# Nanobody design against Autophagy-related protein 8

The target is Autophagy-related protein 8 from Dictyostelium discoideum.

Target sequence: MVHVSSFKNDHPLDKRREVAERIRSKYLDRIPVIVEKAPRSDAPDIDKKKYLVPADITVGKFVYEIRKHMTKVSAEKAIYLFVNNTIPPTAALISQIYERYKDEDGFLYITYSGENTFG

Starting nanobody, numbered sequentially along the chain: EVQLVESGGGLVQPGGSLRLSCAASGRSISTYSLAWYRQAPGKGRELVAGITVSGNTKYADSVKGRFTISRDNAKNTLYLQMNSLRPEDTAVYYCAAVNSVGGILAEWEVVDNTYWGQGTLVTVSS

Predicted complex (target, then binder):
């Protein structure tokens, strides 16, 4: 079953595409990312969903930074990121992930979970 | 804070060429992504060309193949070479800089950190 992003539900494709193009034009060195919790995950909630991520940081660094936006997550709690239902390598650059998995609207959609299986 | 001053605008015939310069002061541009925007009378400001810290470029479809953006970090200057100019290129051209240093930005429309020059007028007319 494909999870439908709440961002996609709230905004039609042509609007999402227009926004992504505008953001990419203004922030040339950053990637527009939508971060949402996986369905049925008991992972902590995240305070913001919309992020501009430096293109040259790793997935691992991104996880470290994004945890700061979650409520009361312990340092030992594992948080897994999924892109198109796949866990990206922690050493991969966000720019590499974007090039491979960007949506047709120009955003990169990332889902997080407390478990290493998408569901 | 970075200060930007454009120069090189003027009156040119269709098919002609101009080279715009944007001199920066106060800070080195080496950590900034840079862009040229233009605004025709009665229209909004639009991106013409952008160049990243690492030198990757982006162009509006209307100028691809005719305009070339470049940066010279040693001279702290951004350039726009405009060839095969058309009357629809008539506009005030603005230099813009965005600091590329820093981590993740949440809710990306909360802070506008773009520095702008005052603009230079380009008129393409026979």
């Amino acid at each position: 079953m494909v999870h439908v992003s709440s961002f996609k539900n709230d905004h039609p494709l042509d609007k999402r595409r227009e926004v992504a193009e505008r953001i990419r034009s203004k922030y040339l060195d950053r990637i527009p990312v939508i971060v949402e919790k996986a369905p049925r995950s008991d992972a902590p909630d995240i305070d913001k969903k919309k992020y501009l991520v430096p293109a040259d940081i790793t997935v691992g660094k991104f996880v470290y930074e994004i945890r700061k936006h979650m409520t009361k997550v312990s340092a030992e709690k594992a948080i897994y990121l999924f892109v198109n239902n796949t866990i990206p390598p922690t050493a991969a650059l966000i720019s590499q992930i974007y090039e491979r998995y960007k949506d047709e609207d120009g955003f990169l959609y990332i889902t997080y979970s407390g478990e290493n299986t998408f569901g | 804070e970075v200060q930007l001053v454009e120069s090189g605008g003027g009156l040119v015939q269709p098919g002609g060429s101009l080279r715009l310069s944007c001199a920066a002061s106060g800070r080195s541009i080496s950590t900034y992504s840079l862009a040229w925007y233009r605004q025709a009378p009665g229209k909004g400001r639009e991106l013409v060309a952008g160049i990243t810290v690492s030198g990757n470029t982006k162009y509006a479809d209307s100028v691809k193949g005719r305009f070339t953006i470049s940066r010279d970090n040693a001279k702290n200057t951004l350039y726009l070479q405009m060839n095969s100019l058309r009357p629809e290129d008539t506009a005030v051209y603005y230099c813009a800089a965005v600091n590329s240093v820093g981590g993740i930005l949440a809710e990306w429309e909360v802070v506008d950190n773009t520095y702008w020059g005052q603009g230079t007028l380009v008129t393409v007319s026979s």

All structures and outcomes here are computed predictions, and none has been confirmed by experiment.

## Mutant 1

The swaps are p.Ser33Ile + p.Val53Arg + p.Ala106Gly + p.Asp112Val. In the starting binder, Ser33 rests on target Leu28, Val53 grazes target Asp29, Ala106 meets target Lys48 and Tyr51, and Asp112 forms a salt bridge with target Lys26.

The mutant ranks lower, so the starting design remains the baseline. It cannot be placed reliably on the target, and no single swap can be blamed.

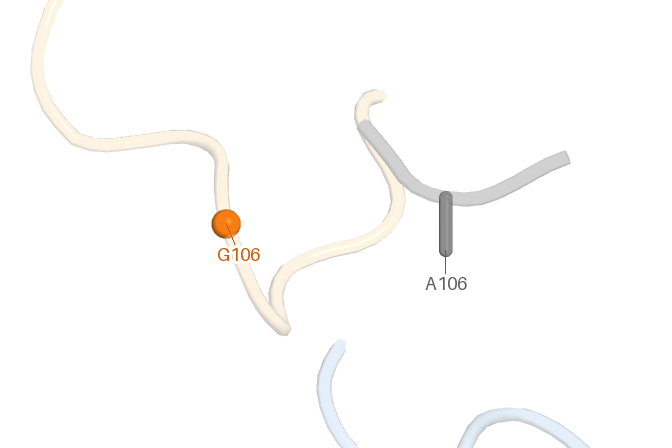
The p.Ala106Gly site, with the old binder laid onto the new pose, the old side chain gray and the new orange; target residues, blue elsewhere, are too distant to draw. In every panel, a dashed line is a polar contact in that particular model; the text counts only contacts that most of the models share.

## Mutant 2

In CDR2, p.Lys58Arg replaces a lysine that only brushes target Glu21 and Ser25.

The modelled interface improves slightly, and this becomes the baseline. Arg58 hydrogen-bonds to the backbone of target Arg24. The two positive charges also lie close together, which may limit the gain.

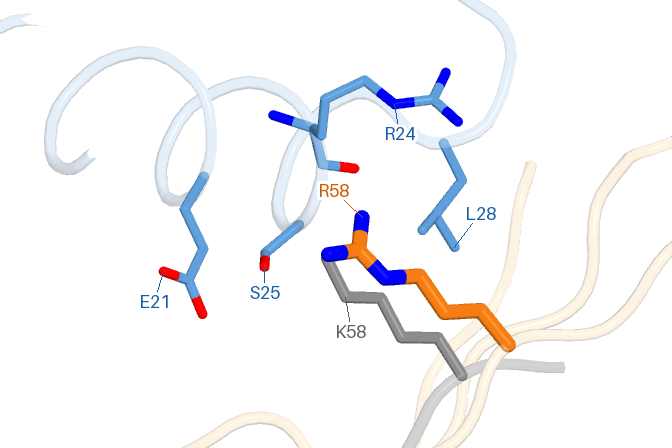
The p.Lys58Arg swap with target Glu21, Arg24, Ser25 and Leu28.

## Mutant 3

The swap p.Ser33Val changes the small CDR1 residue lying against target Leu28.

The calculation disfavors it, and serine stays. No dependable pose emerges, so contacts cannot explain the result, although a branched side chain may fit poorly here.

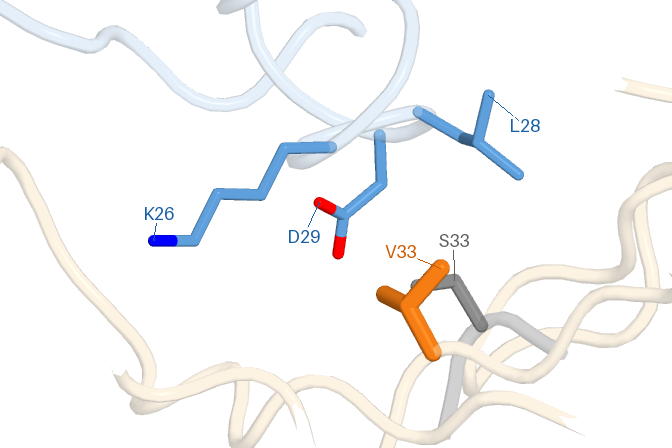
The p.Ser33Val swap with target Lys26, Leu28 and Asp29.

## Mutant 4

This mutant combines p.Val53Arg + p.Val98Gln + p.Val101Leu + p.Asp112Leu. Binder Val53 and Val101 lightly touch target Asp29 and Arg30, respectively. In CDR3, Val98 sits against target Tyr27, and Asp112 pairs with target Lys26.

The set is predicted to boost binding greatly, and all four swaps enter the baseline. Arg53 forms a salt bridge with target Asp56. Gln98 lies against target Leu28 and hydrogen-bonds to its backbone and that of Lys26. Leu112 trades the old charge pair for packing against target Lys26 and Tyr27, while Leu101 stays peripheral. Binder Ala35 also reaches target Leu28. An amide suits exposed backbone and leucine suits an aromatic neighbor, so both may contribute, but neither is tested alone.

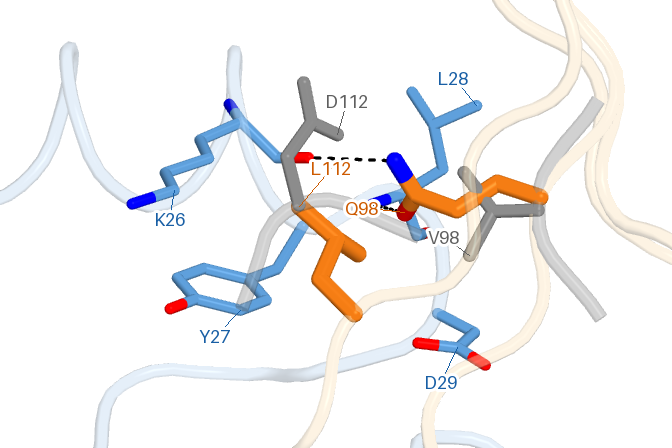
The p.Val98Gln + p.Asp112Leu swaps with target Lys26, Tyr27, Leu28 and Asp29, the old binder laid onto the new pose.

## Mutant 5

The swaps are p.Ser33Val + p.Asn56Ser + p.Asn99Glu + p.Leu105Ile. Binder Ser33 contacts target Leu28, Asn56 and Leu105 skim target Ser95 and Tyr51, respectively, and binder Asn99 has no consistent partner.

The modelled interface deteriorates sharply, and the set is dropped. Val33 extends to target Asp29, Ser56 grazes target Asp56, Ile105 meets target Arg30 and Leu52, and Glu99 remains unengaged. Binder Ala35 loses target Leu28, and framework Tyr37 and Leu47 lose target Ser25. Disturbing that patch may account for the decline.

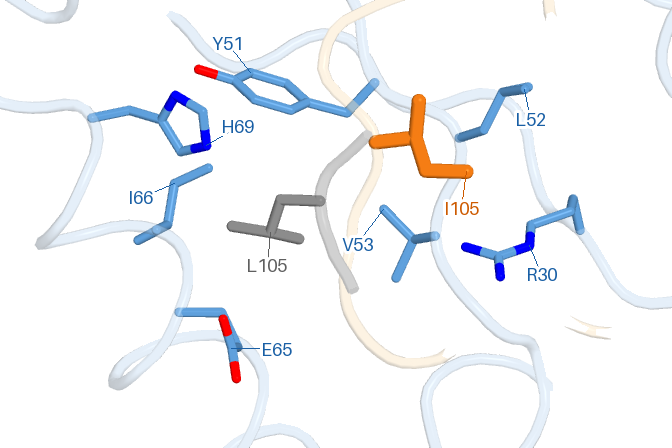
The p.Leu105Ile swap amid target residues including Arg30, Tyr51 and Leu52.

## Mutant 6

Here p.Leu105Ile comes alone, at a CDR3 position in marginal contact with target Tyr51.

The ranking is essentially unchanged, and the baseline keeps leucine. Ile105 settles against target Tyr51, Phe62, Glu65 and Ile66, but binder Arg53 loses its salt bridge and Ser100 its hydrogen bond to target Arg30. Gains and losses plausibly cancel.

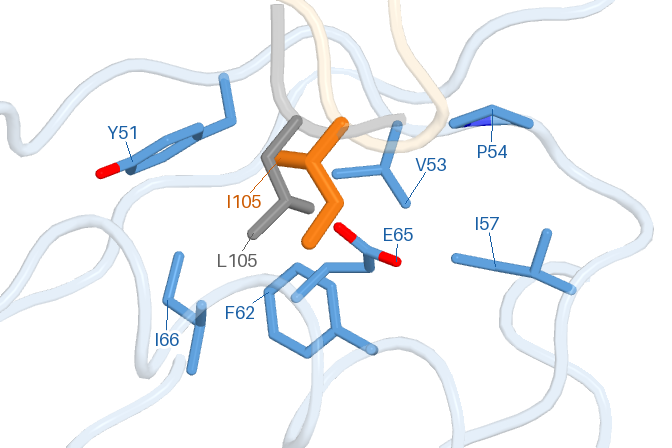
The p.Leu105Ile swap amid target residues including Tyr51, Phe62, Glu65 and Ile66.

## Mutant 7

In CDR2, p.Thr52Ile replaces a threonine that scarcely reaches target Leu28.

The swap is predicted to strengthen binding and joins the baseline. Ile52 lies against target Asp29, and binder Arg58 gains a hydrogen bond to the backbone of target Leu28. The larger, nonpolar side chain probably fills the space beside this target loop more fully.

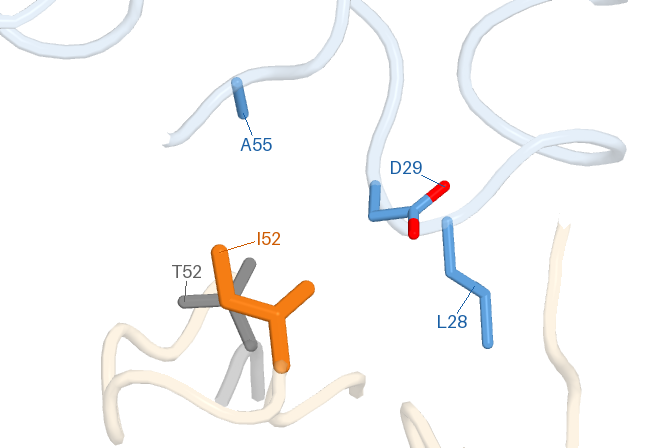
The p.Thr52Ile swap with target Leu28, Asp29 and Ala55.

## Mutant 8

This mutant carries p.Ser33Val + p.Gln98Ser + p.Leu105Ile + p.Asn113Pro. Binder Ser33 and Gln98 both touch target Leu28. Gln98 bonds to the target backbone at Lys26 and Leu28, as binder Leu105 does at Leu52. Binder Asn113 makes no lasting contact.

It ranks far lower and is discarded. Its placement is too uncertain to give contacts. Valine at position 33 is already disfavored alone, and serine may be too short to replace Gln98, but the effects cannot be separated.

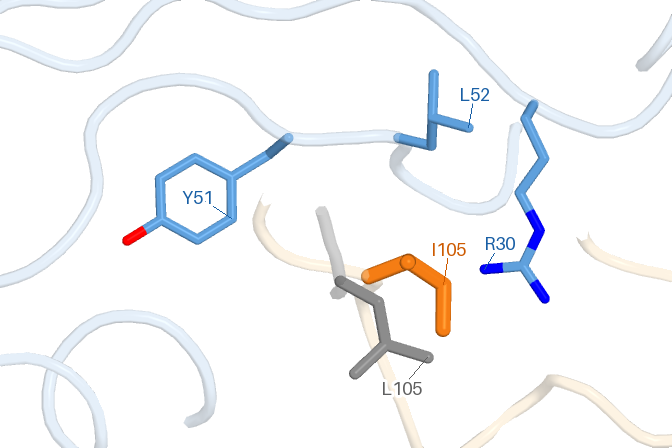
The p.Leu105Ile swap with target Arg30, Tyr51 and Leu52.

## Mutant 9

The swap p.Gly102Asp adds a side chain to a CDR3 glycine whose backbone hydrogen-bonds to target Arg30.

It is predicted to weaken binding, so glycine stays. Despite its opposite charge, Asp102 hardly touches the arginine, and the hydrogen bond disappears. Framework Leu47 also leaves target Ser25 and Leu28. The loop may need glycine's flexibility to present its backbone.

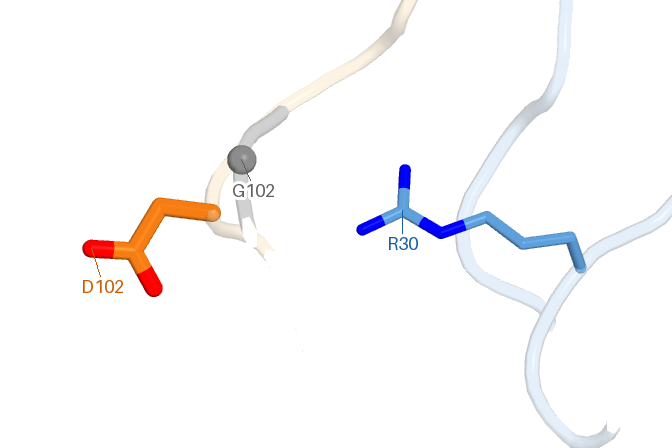
The p.Gly102Asp swap beside target Arg30.

## Mutant 10

CDR3 receives p.Ser100Gln + p.Ile104Met + p.Glu107Trp + p.Trp108Gln. Ser100 hydrogen-bonds to target Asp29 and Arg30, and Ile104 nestles among target Tyr51, Val53, Ile57, Phe62, Glu65 and Ile66. Glu107 forms a salt bridge with target Arg22 and a hydrogen bond with target Tyr27, while Trp108 leans on target Lys48.

The combination is disfavored by the calculation and is not kept. Gln100 preserves serine's bonds, and Trp107 spreads over target Val19, Ile23, Lys50, Tyr51, Leu52 and Phe107. However, Met104 makes only a backbone bond to target Arg30, and Gln108 merely grazes target Lys48. The new aromatic packing may not repay the lost Ile104 contacts and salt bridge.

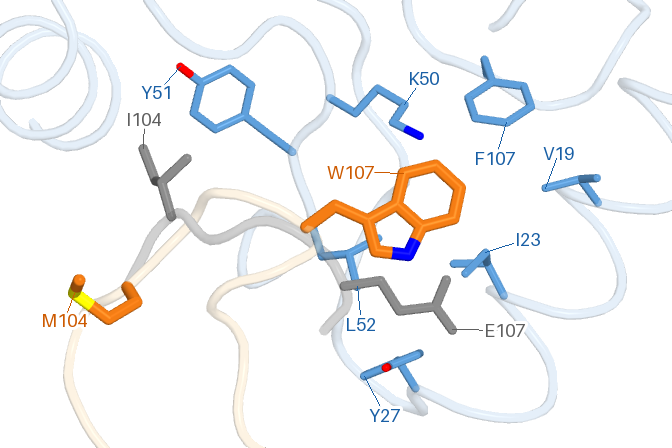
The p.Glu107Trp + p.Ile104Met swaps with target residues including Ile23, Tyr51, Leu52 and Phe107.

## Mutant 11

With p.Ser33Ile, isoleucine replaces the serine next to target Leu28.

This is predicted to diminish binding greatly, and the baseline holds. Ile33 touches target Leu28 and Asp29, but binder Ala35 loses its packing against that leucine and Gln98 its hydrogen bond to it. As with valine, branched bulk probably keeps neighboring residues from seating closely.

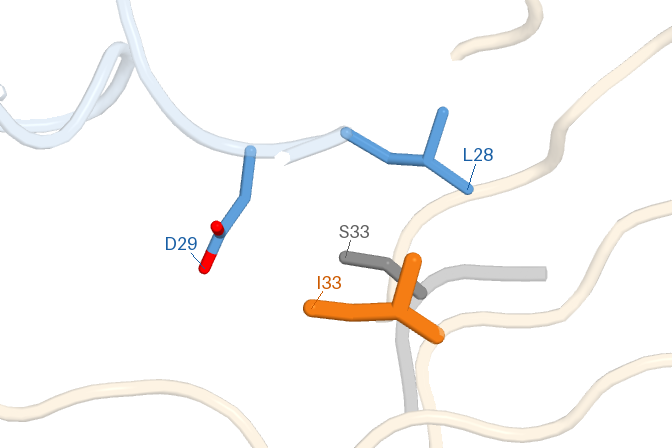
The p.Ser33Ile swap with target Leu28 and Asp29.

## Mutant 12

The swap p.Ala106Gln lengthens a CDR3 residue resting on target Lys48.

The mutant ranks about level, so alanine is retained. Gln106 adds contact with target Tyr51 and a hydrogen bond to the backbone of target Lys50. Binder Ile104 meanwhile loses target Tyr51 and Ile57, which may offset the gain.

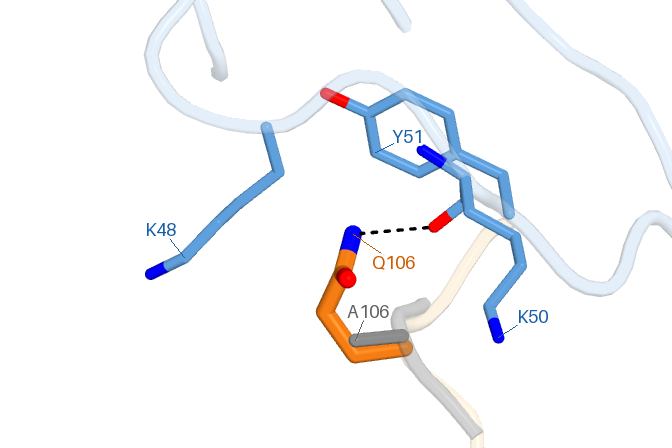
The p.Ala106Gln swap with target Lys48, Lys50 and Tyr51.

## Mutant 13

In CDR2, p.Asn56Thr alters a residue in glancing contact with target Ser95.

Predicted binding hardly moves, and the swap is left out. Thr56 finds no stable partner, suggesting that this position contributes little.

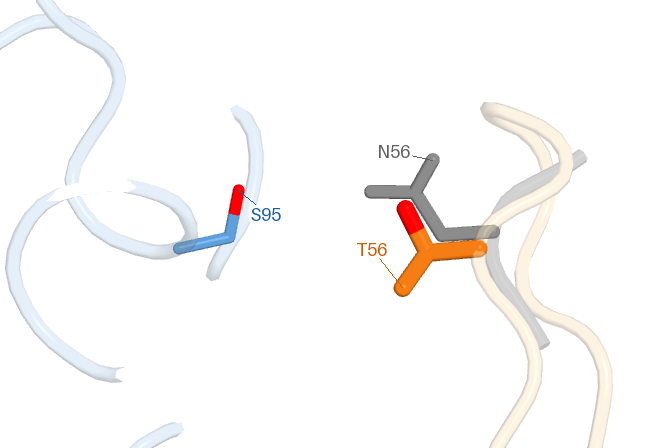
The p.Asn56Thr swap near target Ser95.

## Mutant 14

The swap p.Leu105Ile is now made in the baseline carrying Ile52, where Leu105 pairs backbone to backbone with target Leu52.

The calculation strongly disfavors it, and leucine remains. Ile105 keeps the pairing, but binder Leu47 leaves target Ser25, and binder Arg58 and Ser100 lose hydrogen bonds to target Leu28 and Arg30, respectively. The local contacts do not explain so large a drop. Since the same swap is neutral in mutant 6, its cost seems to depend on how the rest of the binder sits.

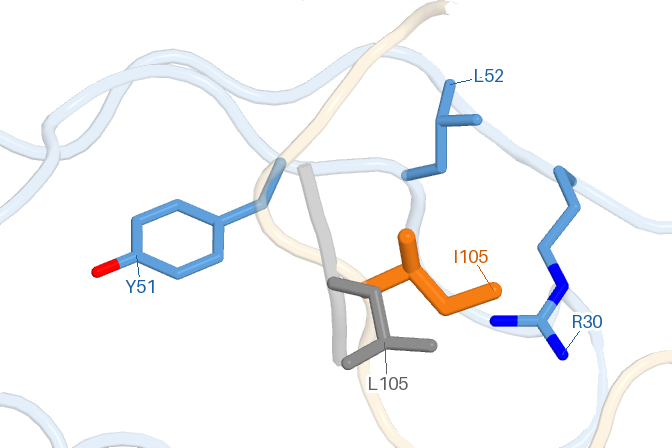
The p.Leu105Ile swap beside target Arg30, Tyr51 and Leu52.

## Mutant 15

In CDR3, p.Val110Tyr replaces a valine lying against target Tyr27, Arg30 and Leu52.

The modelled interface fares about the same, leaving the baseline in place. Tyr110 still touches target Tyr27 and Leu52 and adds backbone hydrogen bonds with target Lys26 and Tyr27. Losses elsewhere, including the salt bridge from binder Glu107 to target Arg22, may balance these.

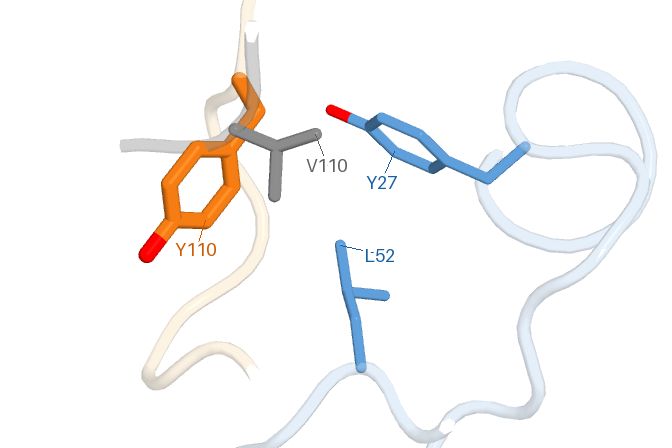
The p.Val110Tyr swap with target Tyr27 and Leu52, the old binder laid onto the new pose.

## Mutant 16

The swaps are p.Arg58Tyr + p.Gly102Glu + p.Ile104Thr + p.Glu107Asp. Binder Arg58 bonds to the target backbone at Arg24 and Leu28, and binder Gly102 to target Arg30. Ile104 occupies the hydrophobic patch around target Phe62, and Glu107 pairs with target Arg22.

The mutant ranks much lower and is set aside. Without a trustworthy pose, the cause is uncertain. Threonine may be too small and polar for that patch, and glutamate at position 102 may share aspartate's drawback.

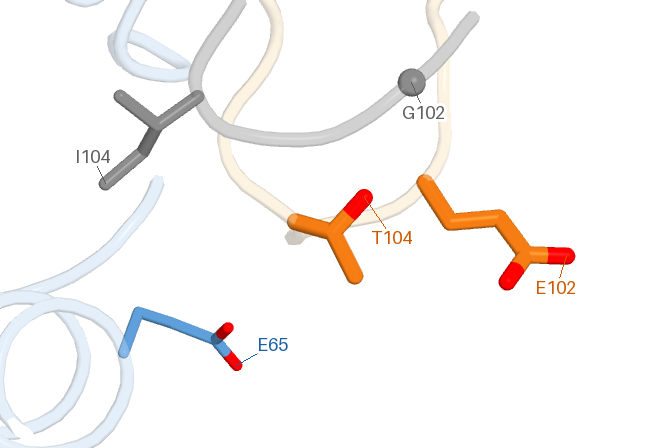
The p.Ile104Thr + p.Gly102Glu swaps with target Glu65, the old binder laid onto the new pose.

## Mutant 17

The swap p.Val110Leu enlarges the side chain that meets target Tyr27, Arg30 and Leu52.

The modelled interface deteriorates, so valine stays. Leu110 keeps those partners, but binder Ile104 shifts from target Tyr51 toward Pro54 and Lys61, and binder Arg58 and Ser100 lose hydrogen bonds to target Leu28 and Asp29, respectively. Because the larger tyrosine is tolerated, shape is a likelier cause than size.

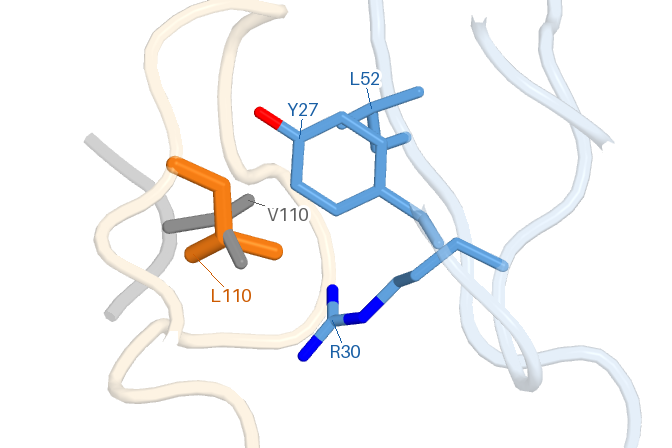
The p.Val110Leu swap with target Tyr27, Arg30 and Leu52.

## Final design

The best design is mutant 7, which carries p.Thr52Ile + p.Val53Arg + p.Lys58Arg + p.Val98Gln + p.Val101Leu + p.Asp112Leu. It ranks far higher than the start, and its interface is predicted with moderate confidence.

Final sequence: EVQLVESGGGLVQPGGSLRLSCAASGRSISTYSLAWYRQAPGKGRELVAGIIRSGNTRYADSVKGRFTISRDNAKNTLYLQMNSLRPEDTAVYYCAAQNSLGGILAEWEVVLNTYWGQGTLVTVSS

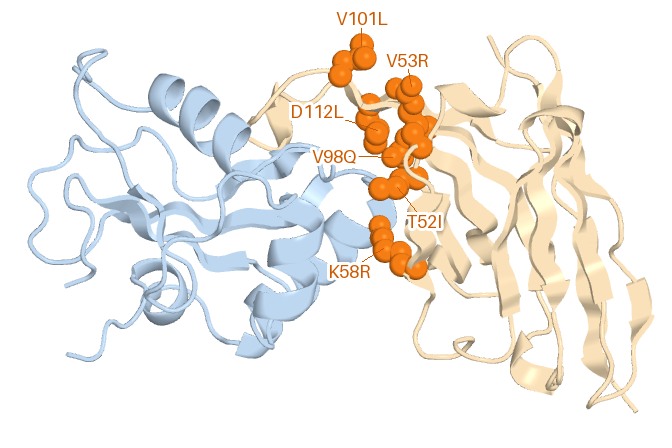
The whole final complex, with the target pale blue, the binder pale orange and side chains that differ from the start as orange spheres.

## What this target wants from a binder

The predictions favor a close fit around the target stretch from Arg24 to Arg30. Binder Tyr37, Arg58 and Gln98 offer hydrogen bonds to its backbone, while nonpolar Ala35, Leu47, Ile52 and Leu112 supply packing. Single swaps support Ile52 and, slightly, Arg58, whereas Gln98 and Leu112 are supported only as part of a group.

In CDR3, the favored model holds target Arg30 through Ser100 and the backbones of Gly102 and Gly103. It places hydrophobic Ile104 among target Tyr51, Val53, Phe62 and Ile66, pairs the Leu105 backbone with target Leu52, and sets acidic Glu107 against target Arg22.

The calculation argues against valine or isoleucine at binder position 33, aspartate at 102, leucine at 110 and, once Ile52 is present, isoleucine at 105. Binder Thr56, Gln106 and Tyr110 are tolerated without clear benefit. Overall, the predictions favor keeping positions 33 and 102 small and avoiding swaps that gain a local contact at the expense of the fit around target Leu28 and Arg30.